User: The target is a peptidyl-prolyl cis-trans isomerase from Gammaproteobacteria, or possibly one domain of it: MTTTALAAESSVTELKTIDTKVGDGAKATPGTRVTVDYTGWLYDPAAKDHHGRKFDSSRDRGEPISFELGFGRVIEGWDRGISGMRVGGRRELIIPADMAYGAQGQGQSIPPNAPLIFDVELEDVLQ

The starting design is an 89-residue minibinder: MREEDRRIFRMFLRMAREDPEMAAEVIEYMRRRVQEDDPDLARELLEAREAYVEALRRSPEAAFEVLLSPEFQELFERFLEAMGPNRVL

A model of the two together, with the target as the first chain:
Amino acid sequence: MTTTALAAESSVTELKTIDTKVGDGAKATPGTRVTVDYTGWLYDPAAKDHHGRKFDSSRDRGEPISFELGFGRVIEGWDRGISGMRVGGRRELIIPADMAYGAQGQGQSIPPNAPLIFDVELEDVLQ
Amino acid sequence: MREEDRRIFRMFLRMAREDPEMAAEVIEYMRRRVQEDDPDLARELLEAREAYVEALRRSPEAAFEVLLSPEFQELFERFLEAMGPNRVL
């Protein structure tokens, strides 16, 4: 038996946020339009920094994404986890599957019931 | 109300409980967002915001009761329908 299987099934039951840098700009709140850069990995408790397979990054596309925070434009872990960040900040989000893509997963990149980990950098807040 | 809409509404209610003044800002955003396309909904959202702010002067609990009313839930639902199901991530 490996430690990876045991840790993966029991270790991500709630959203966890860790500020890796606290910004000094405008605050991201529900009802604002935010612009972020991010990288997302499958959560793997046996991997370094829990970074399993990378499945997406805005930096690979060369432009950040923008959306209205708090209205379900993104997975629940983002709507809740980005709230309270300030522009210039950087935050790690560790997201249980039920606040991400759940039992369905997402295409071929995200399997069913997969917790996720993101590194998110808040670039801008409008409105 | 669809299941996804109900989840979003619950998320809004959680935020409003934690930060009642921010909830007023969210309602104002909703009003602005629909002003051009649905001015009747925008006017109703303006009135809802005014009722919410007036209740908040009395207490956070009074303000939260405004959000729990069937009238406000209907406005929130209509707003989500106006936004459409466009998911970014």
């Amino acid at each position: 038996m490996t430690t990876t299987a045991l840790a993966a099934e029991s270790s991500v039951t709630e959203l966890k946020t860790i500020d890796t840098k606290v910004g000094d700009g405008a605050k991201a709140t529900p009802g604002t339009r935010v612009t972020v850069d991010y990288t997302g990995w499958l959560y793997d408790p046996a991997a370094k920094d829990h970074h399993g397979r990378k499945f997406d990054s805005s930096r690979d596309r060369g432009e950040p994404i923008s959306f209205e925070l708090g209205f379900g434009r993104v997975i629940e872990g983002w709507d809740r986890g980005i709230s309270g960040m300030r522009v210039g900040g950087r935050r790690e989000l560790i997201i249980p599957a039920d606040m991400a893509y759940g039992a369905q997963g997402q295409g071929q990149s995200i399997p069913p019931n997969a917790p996720l980990i993101f590194d998110v950098e808040l670039e801008d807040v409008l409105q | 109300m669809r299941e996804e809409d109900r989840r979003i509404f619950r998320m809004f209610l959680r935020m409003a409980r934690e930060d009642p003044e921010m909830a007023a800002e969210v309602i104002e955003y909703m009003r602005r967002r629909v002003q051009e396309d649905d001015p009747d909904l925008a006017r109703e959202l303006l009135e809802a915001r005014e009722a919410y702010v007036e209740a908040l002067r009395r207490s956070p609990e009074a303000a939260f009761e405004v959000l729990l009313s069937p009238e406000f839930q209907e406005l929130f639902e209509r707003f989500l329908e106006a936004m459409g199901p466009n998911r970014v991530l």

Where do they meet?

Expert: The site centers on the target's F71 to R80, a loop running into a helix, with P30 and several strand residues nearby. The binder covers it with its first, second and fifth helices and its C-terminal loop. All structures and binding outcomes here are computational estimates, and none has been measured. Each trial is compared with the baseline, the best design so far.

User: Does binding get worse or better with M11I and P85F together?

Expert: Worse, most likely. The binder's M11, in the first helix, rests against target D79 and R80, while its P85 only grazes target R73. The variant has no reliably predicted placement, so neither substitution can be singled out.

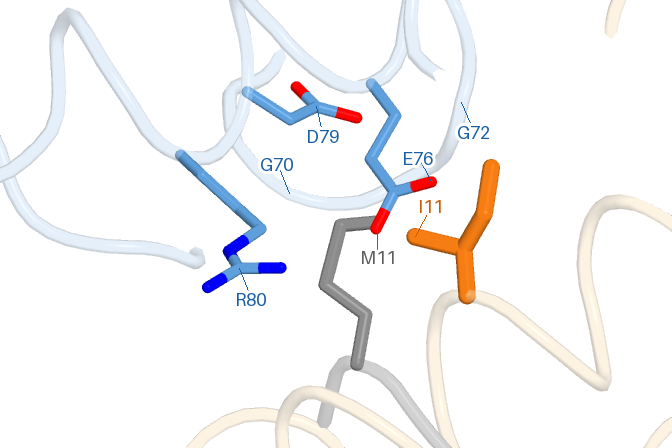
Close-up of M11I near target E76, D79 and R80, with the old side chain gray, the new one orange and target residues blue. These views use one predicted model apiece and draw its polar contacts as dashes; a bond that most other predictions lack is treated as absent in the text.

User: Would V88Q be preferred over the baseline?

Expert: No, neither is predicted to bind better. This loop residue keeps its backbone hydrogen bonding with target R73, and glutamine adds a bond to the backbone of target S66. The new bond may only repay the cost of taking an amide out of water.

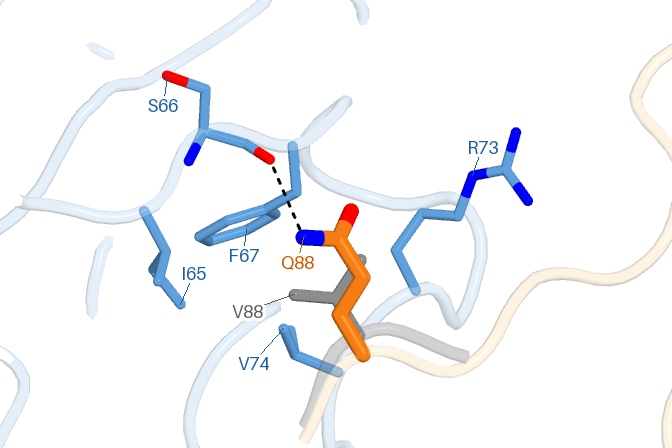
Close-up of V88Q with target S66, F67 and R73.

User: Would L46E compromise the binder's hold?

Expert: Unlikely; the predicted hold stays about the same. Position 46, in the third helix, makes no lasting target contact as leucine or glutamate.

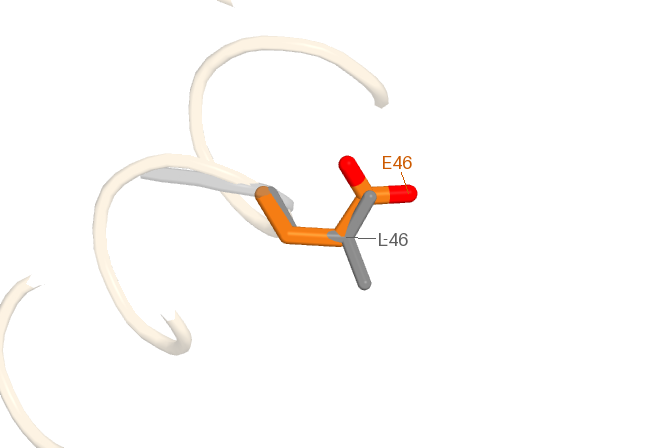
Close-up of L46E, with no target residue near enough to draw.

User: Does L89M improve binding?

Expert: No, it is predicted to be roughly neutral. The binder's terminal leucine nestles among target Y38, V74, I75 and W78. Methionine keeps Y38, V74 and W78 and reaches F118, but loses I75, including their backbone bonding, while binder R87 picks up I75. One flexible hydrophobic side chain seems able to replace another here.

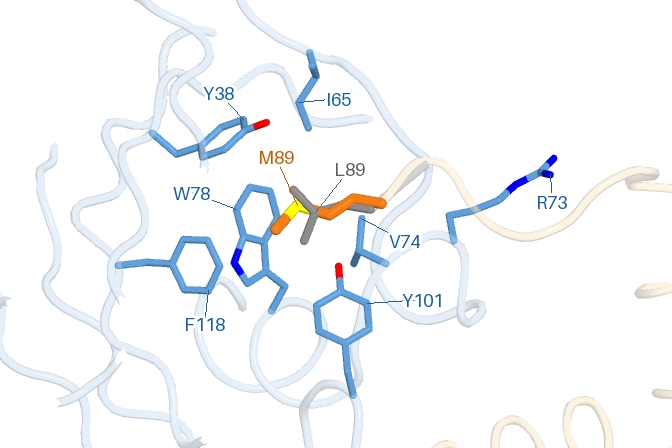
Close-up of L89M with target Y38, V74, W78 and F118.

User: Is M83R better or worse for binding?

Expert: Most likely neither. In the fifth helix, both side chains lie against target F71 and R73. Arginine adds a hydrogen bond to the F71 backbone but brings positive charge near R73, and the effects may cancel.

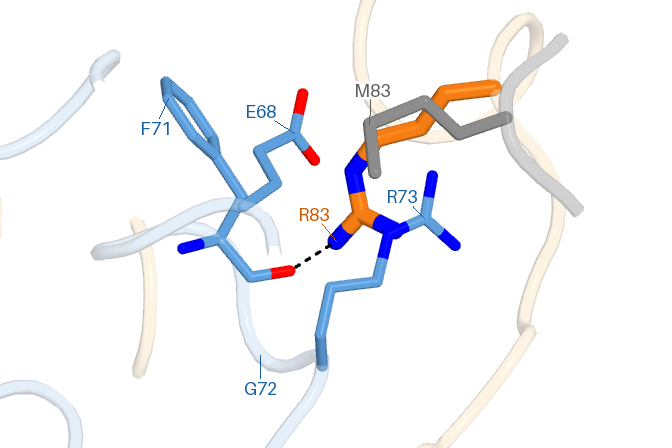
Close-up of M83R with target F71 and R73.

User: Would R87Q engage the target better than the baseline?

Expert: No, the predictions are about level. The binder's R87 leans on target R73, whereas glutamine only brushes G72 through I75. Binder V88 takes up contact with R73, perhaps compensating.

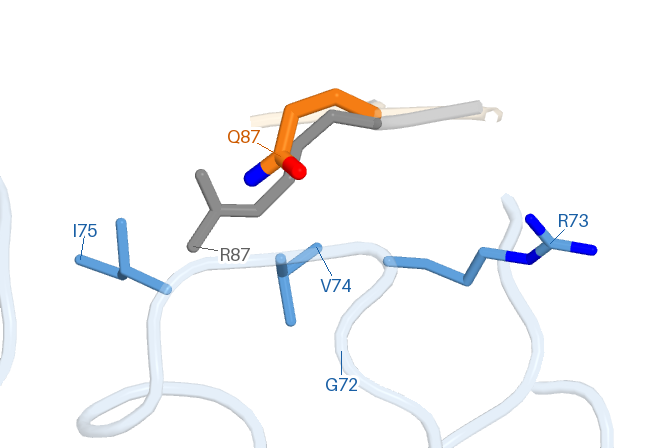
Close-up of R87Q with target G72, R73, V74 and I75.

User: Would R7N with N86S weaken the hold?

Expert: Unlikely; it is expected to stay much the same. Position 7, in the first helix, loses only a glancing contact with target G72. Loop position 86 bonds to target R73 through its backbone, which serine supplies just as asparagine does.

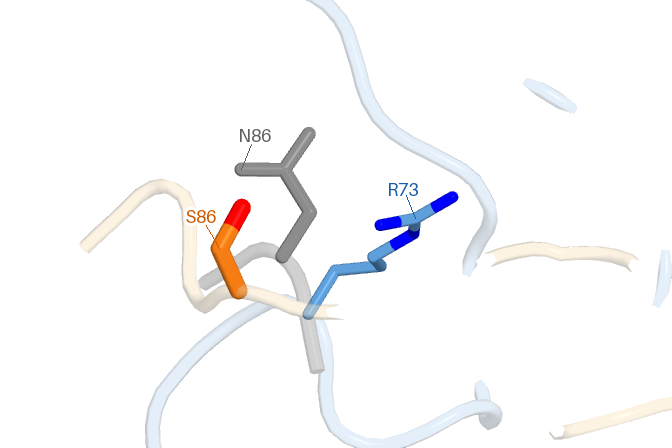
Close-up of N86S with target R73.

User: Does L89W improve binding?

Expert: No, it makes predicted binding worse. Tryptophan hydrogen-bonds to target Y38 and D56 and reaches F55, Y101 and I110, but leaves V74 and W78 and loses the backbone bonding with R73. The large ring probably cannot sit where leucine and methionine do, and its new contacts do not make up for that.

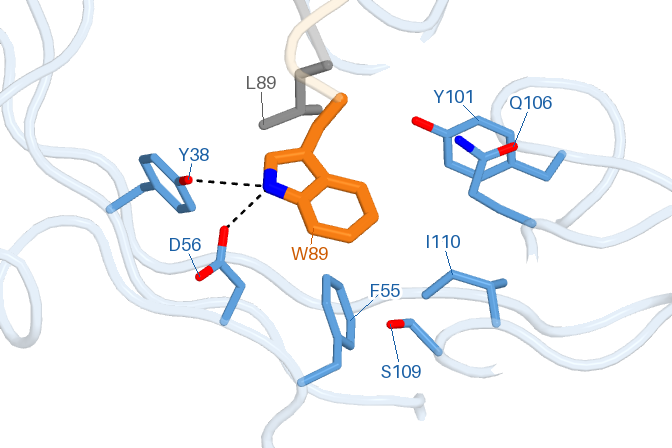
Close-up of L89W with target Y38, F55, D56, Y101 and I110.

User: Does binding get worse or better with M15W and E25D?

Expert: Much better, most likely, and this becomes the baseline. In the first helix, M15 touches only target P30, while tryptophan spans P30, G70, D79 and R80. Position 25, in the second helix, has no lasting target contact either way. The broad ring is the plausible cause, though this trial alone cannot separate the two.

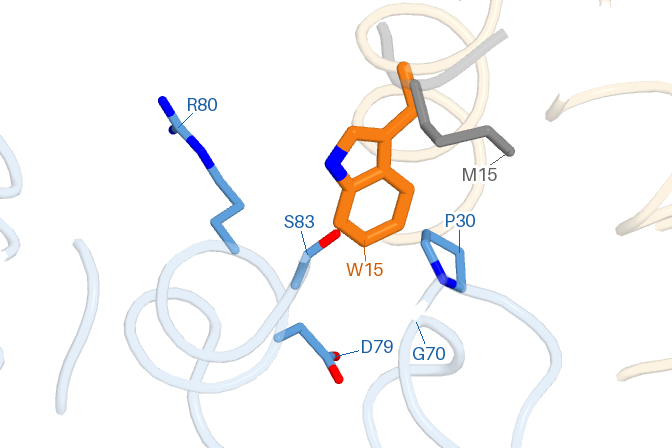
Close-up of M15W with target P30, G70, D79 and R80.

User: Would W15R be preferred over that baseline?

Expert: No, the baseline is predicted to bind far better. Arginine hydrogen-bonds to the backbone of target R80 but gives up P30, G70 and D79 and sets its charge beside R80's. This patch seems to reward broad, uncharged coverage.

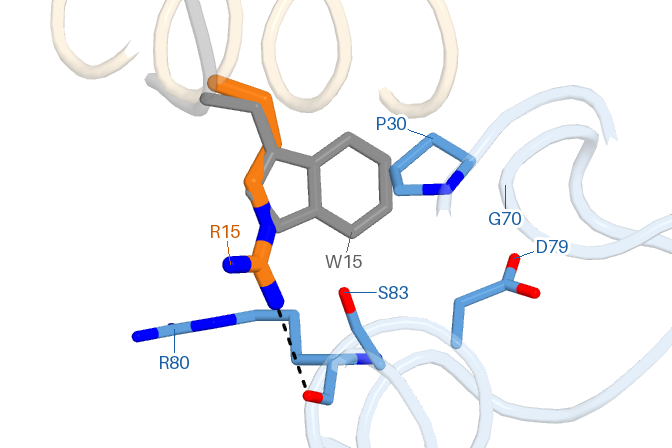
Close-up of W15R with target P30, G70, D79 and R80.

User: Would reverting position 25, with D25E, compromise the hold?

Expert: Unlikely; the predicted hold barely changes, and neither acid settles against the target. This isolates W15 as the source of the earlier gain. The baseline keeps D25.

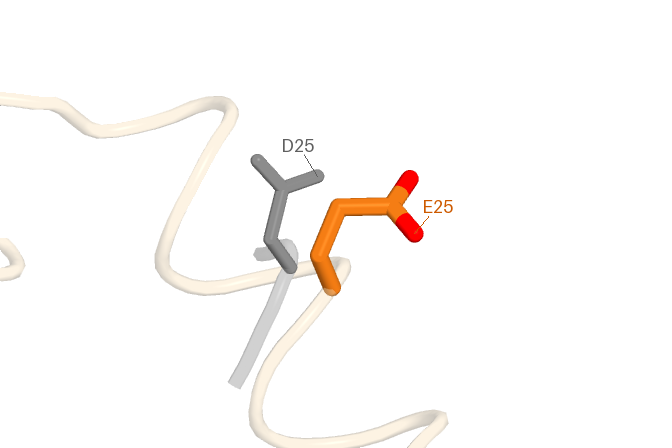
Close-up of D25E, with no target residue near enough to draw.

User: Does L89I improve binding?

Expert: No, it is roughly neutral in the predictions. Isoleucine keeps target Y38, V74 and W78 and adds I65, while its backbone stays bonded to I75 but not R73. Binder V88 also loses target F67. Leucine, methionine and isoleucine all touch V74 and W78, so leaving those residues may be what hurts tryptophan.

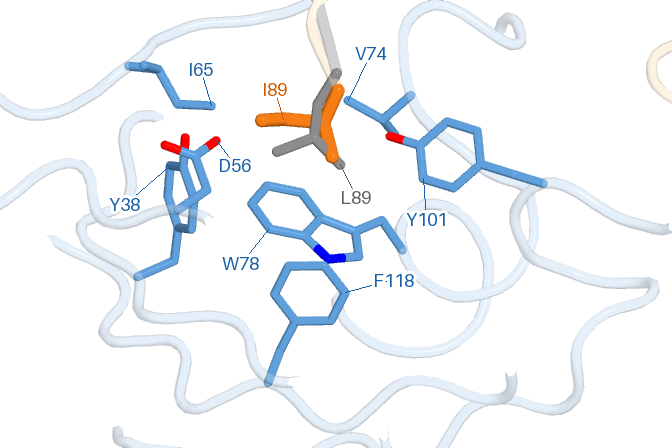
Close-up of L89I with target Y38, I65, V74 and W78.

User: Is M22L worse or better for binding?

Expert: Better, most likely, and it joins the baseline. In the second helix, methionine touches target P30, and leucine covers T29 as well. Binder M11 also gains contact with target E76. The branched, less flexible side chain may fit this loop more snugly.

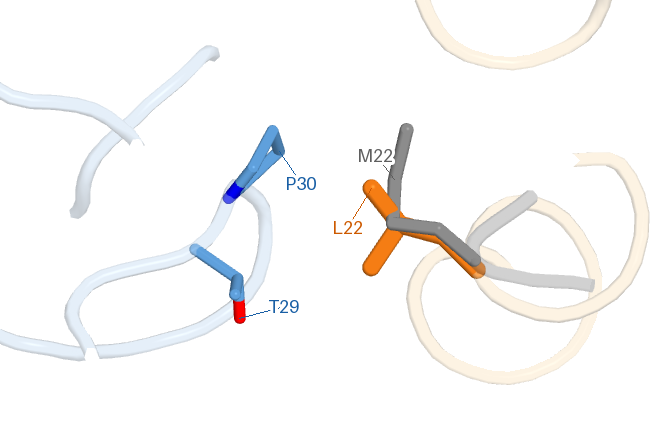
Close-up of M22L with target T29 and P30.

User: Would Y29A with N86H be preferred?

Expert: No, neither it nor the baseline is predicted to bind better. The binder's Y29, in the second helix, touches target G31, E68 and F71 and hydrogen-bonds to E68; alanine retains only G31. H86 keeps the backbone bond to target R73. Binder M11 trades target E76 for G70, and binder L22 loses T29. The contacts do not explain why these losses cost so little.

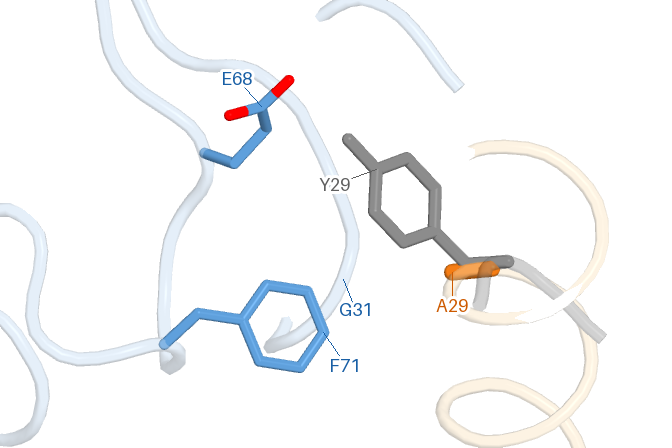
Close-up of Y29A with target G31, E68 and F71.

User: Would N86H alone loosen the hold?

Expert: Unlikely; the modelled hold is about the same, and the backbone bond to target R73 persists. Histidine is therefore probably not masking a penalty from Y29A.

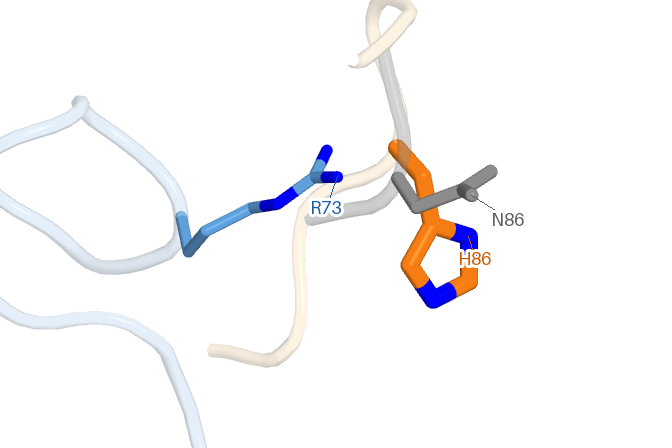
Close-up of N86H with target R73.

User: Does Q35A improve binding?

Expert: No, it is computed to be roughly neutral. Neither side chain at this second-helix position stays in touch with the target.

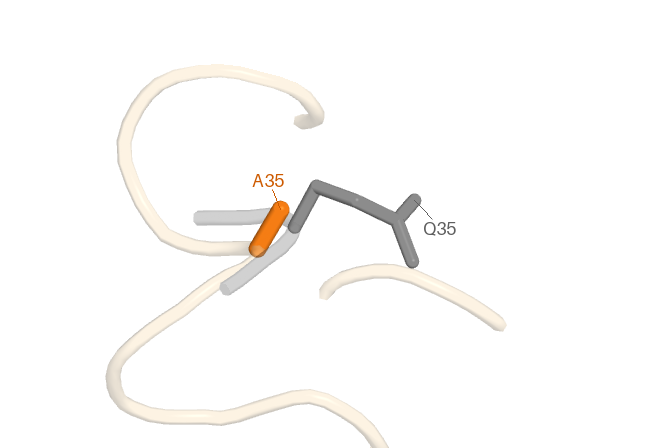
Close-up of Q35A, with no target residue near enough to draw.

User: Does binding get worse or better with R14D?

Expert: Better, most likely, and the baseline takes it on. The binder's R14, in the first helix, puts positive charge close to target R80. Aspartate forms a salt bridge with it instead, presumably turning repulsion into attraction.

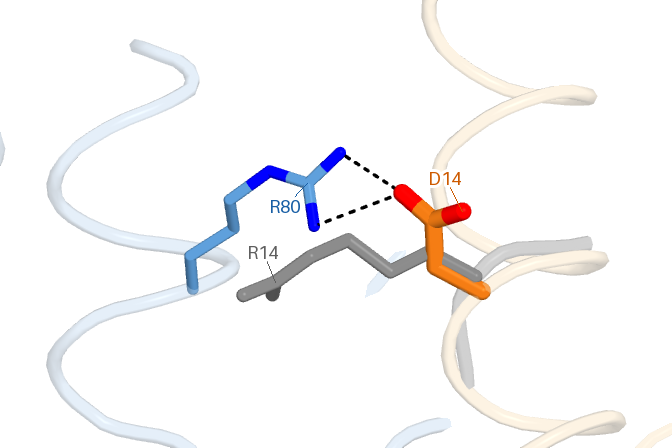
Close-up of R14D with target R80.

User: Would I8L with Y29L be preferred over the baseline?

Expert: No, the baseline is expected to bind far better. Position 8, in the first helix, still touches target F71 and G72. L29 keeps target G31 but exchanges E68 and F71 for Q127, and binder V88 loses target F67. Alanine at 29 also gives up E68 and F71 without penalty, so that loss alone is an unlikely explanation. Either leucine could be an awkward fit.

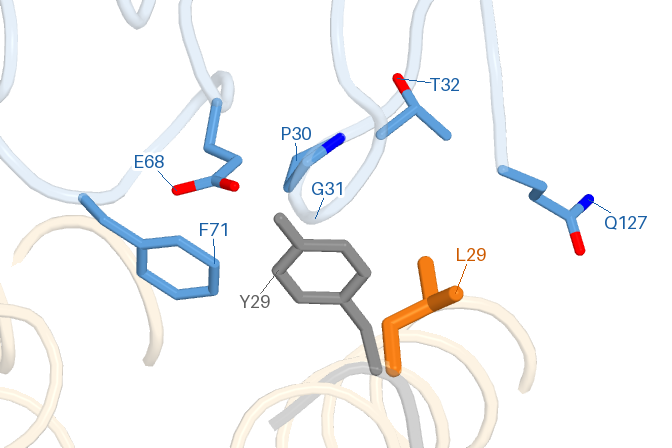
Close-up of Y29L with target G31, E68, F71 and Q127.

User: Would V26M with L80W compromise the hold?

Expert: Yes, the predicted hold is much weaker. Position 26, in the second helix, still touches target P30 and F71. Position 80, in the fifth, keeps F71 and adds G72, while binder R87 loses its hydrogen bond to the G72 backbone. Extra bulk may crowd F71, but neither substitution is tested alone.

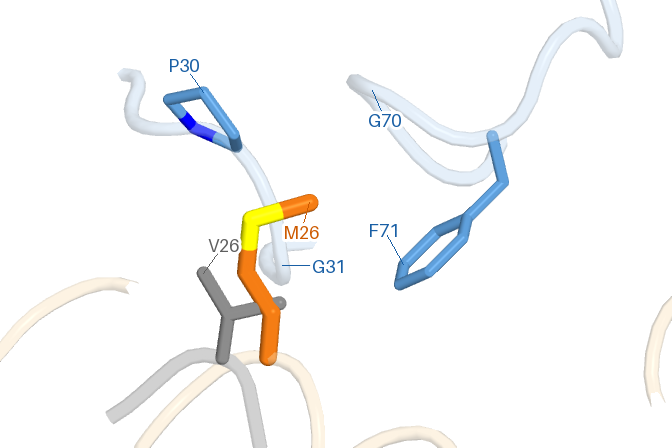
Close-up of V26M with target P30, G70 and F71.

User: Which design is best overall?

Expert: The one carrying R14D, M15W, M22L and E25D, which is predicted to bind far better than the start, with a confidently modelled interface: MREEDRRIFRMFLDWAREDPELAADVIEYMRRRVQEDDPDLARELLEAREAYVEALRRSPEAAFEVLLSPEFQELFERFLEAMGPNRVL

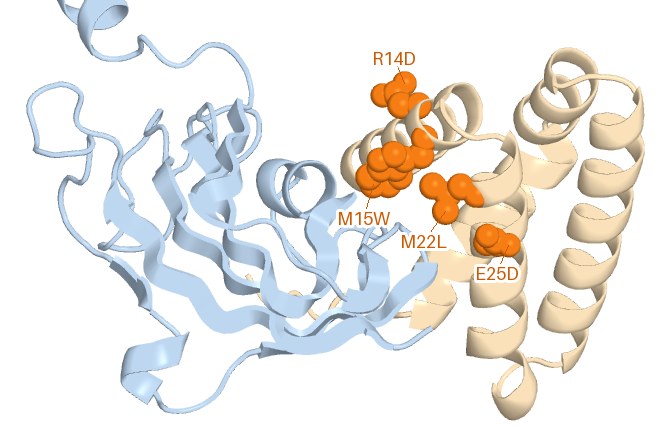
The final complex, with the target pale blue, the binder pale orange and side chains that differ from the start as orange spheres.

User: What does this target want from a binder?

Expert: The predictions favor tryptophan at binder position 15, spread across target P30, G70, D79 and R80, aspartate at 14 to pair with R80, and leucine at 22 against T29 and P30. Target F71 is surrounded by the binder's hydrophobic I8, V26, M30, F79 and L80, and binder M11 lies along the target's helix. These are best left alone, since the paired substitutions involving 8, 11, 26 or 80 all lower predicted binding, although individual blame is uncertain.

The binder's tail holds target R73 and I75 largely through backbone hydrogen bonds, and tolerates the side chains tried at 86 to 88. Position 89 suits leucine, isoleucine or methionine against target Y38, V74 and W78. The predictions argue against tryptophan there, and against arginine at 14 or 15, beside target R80.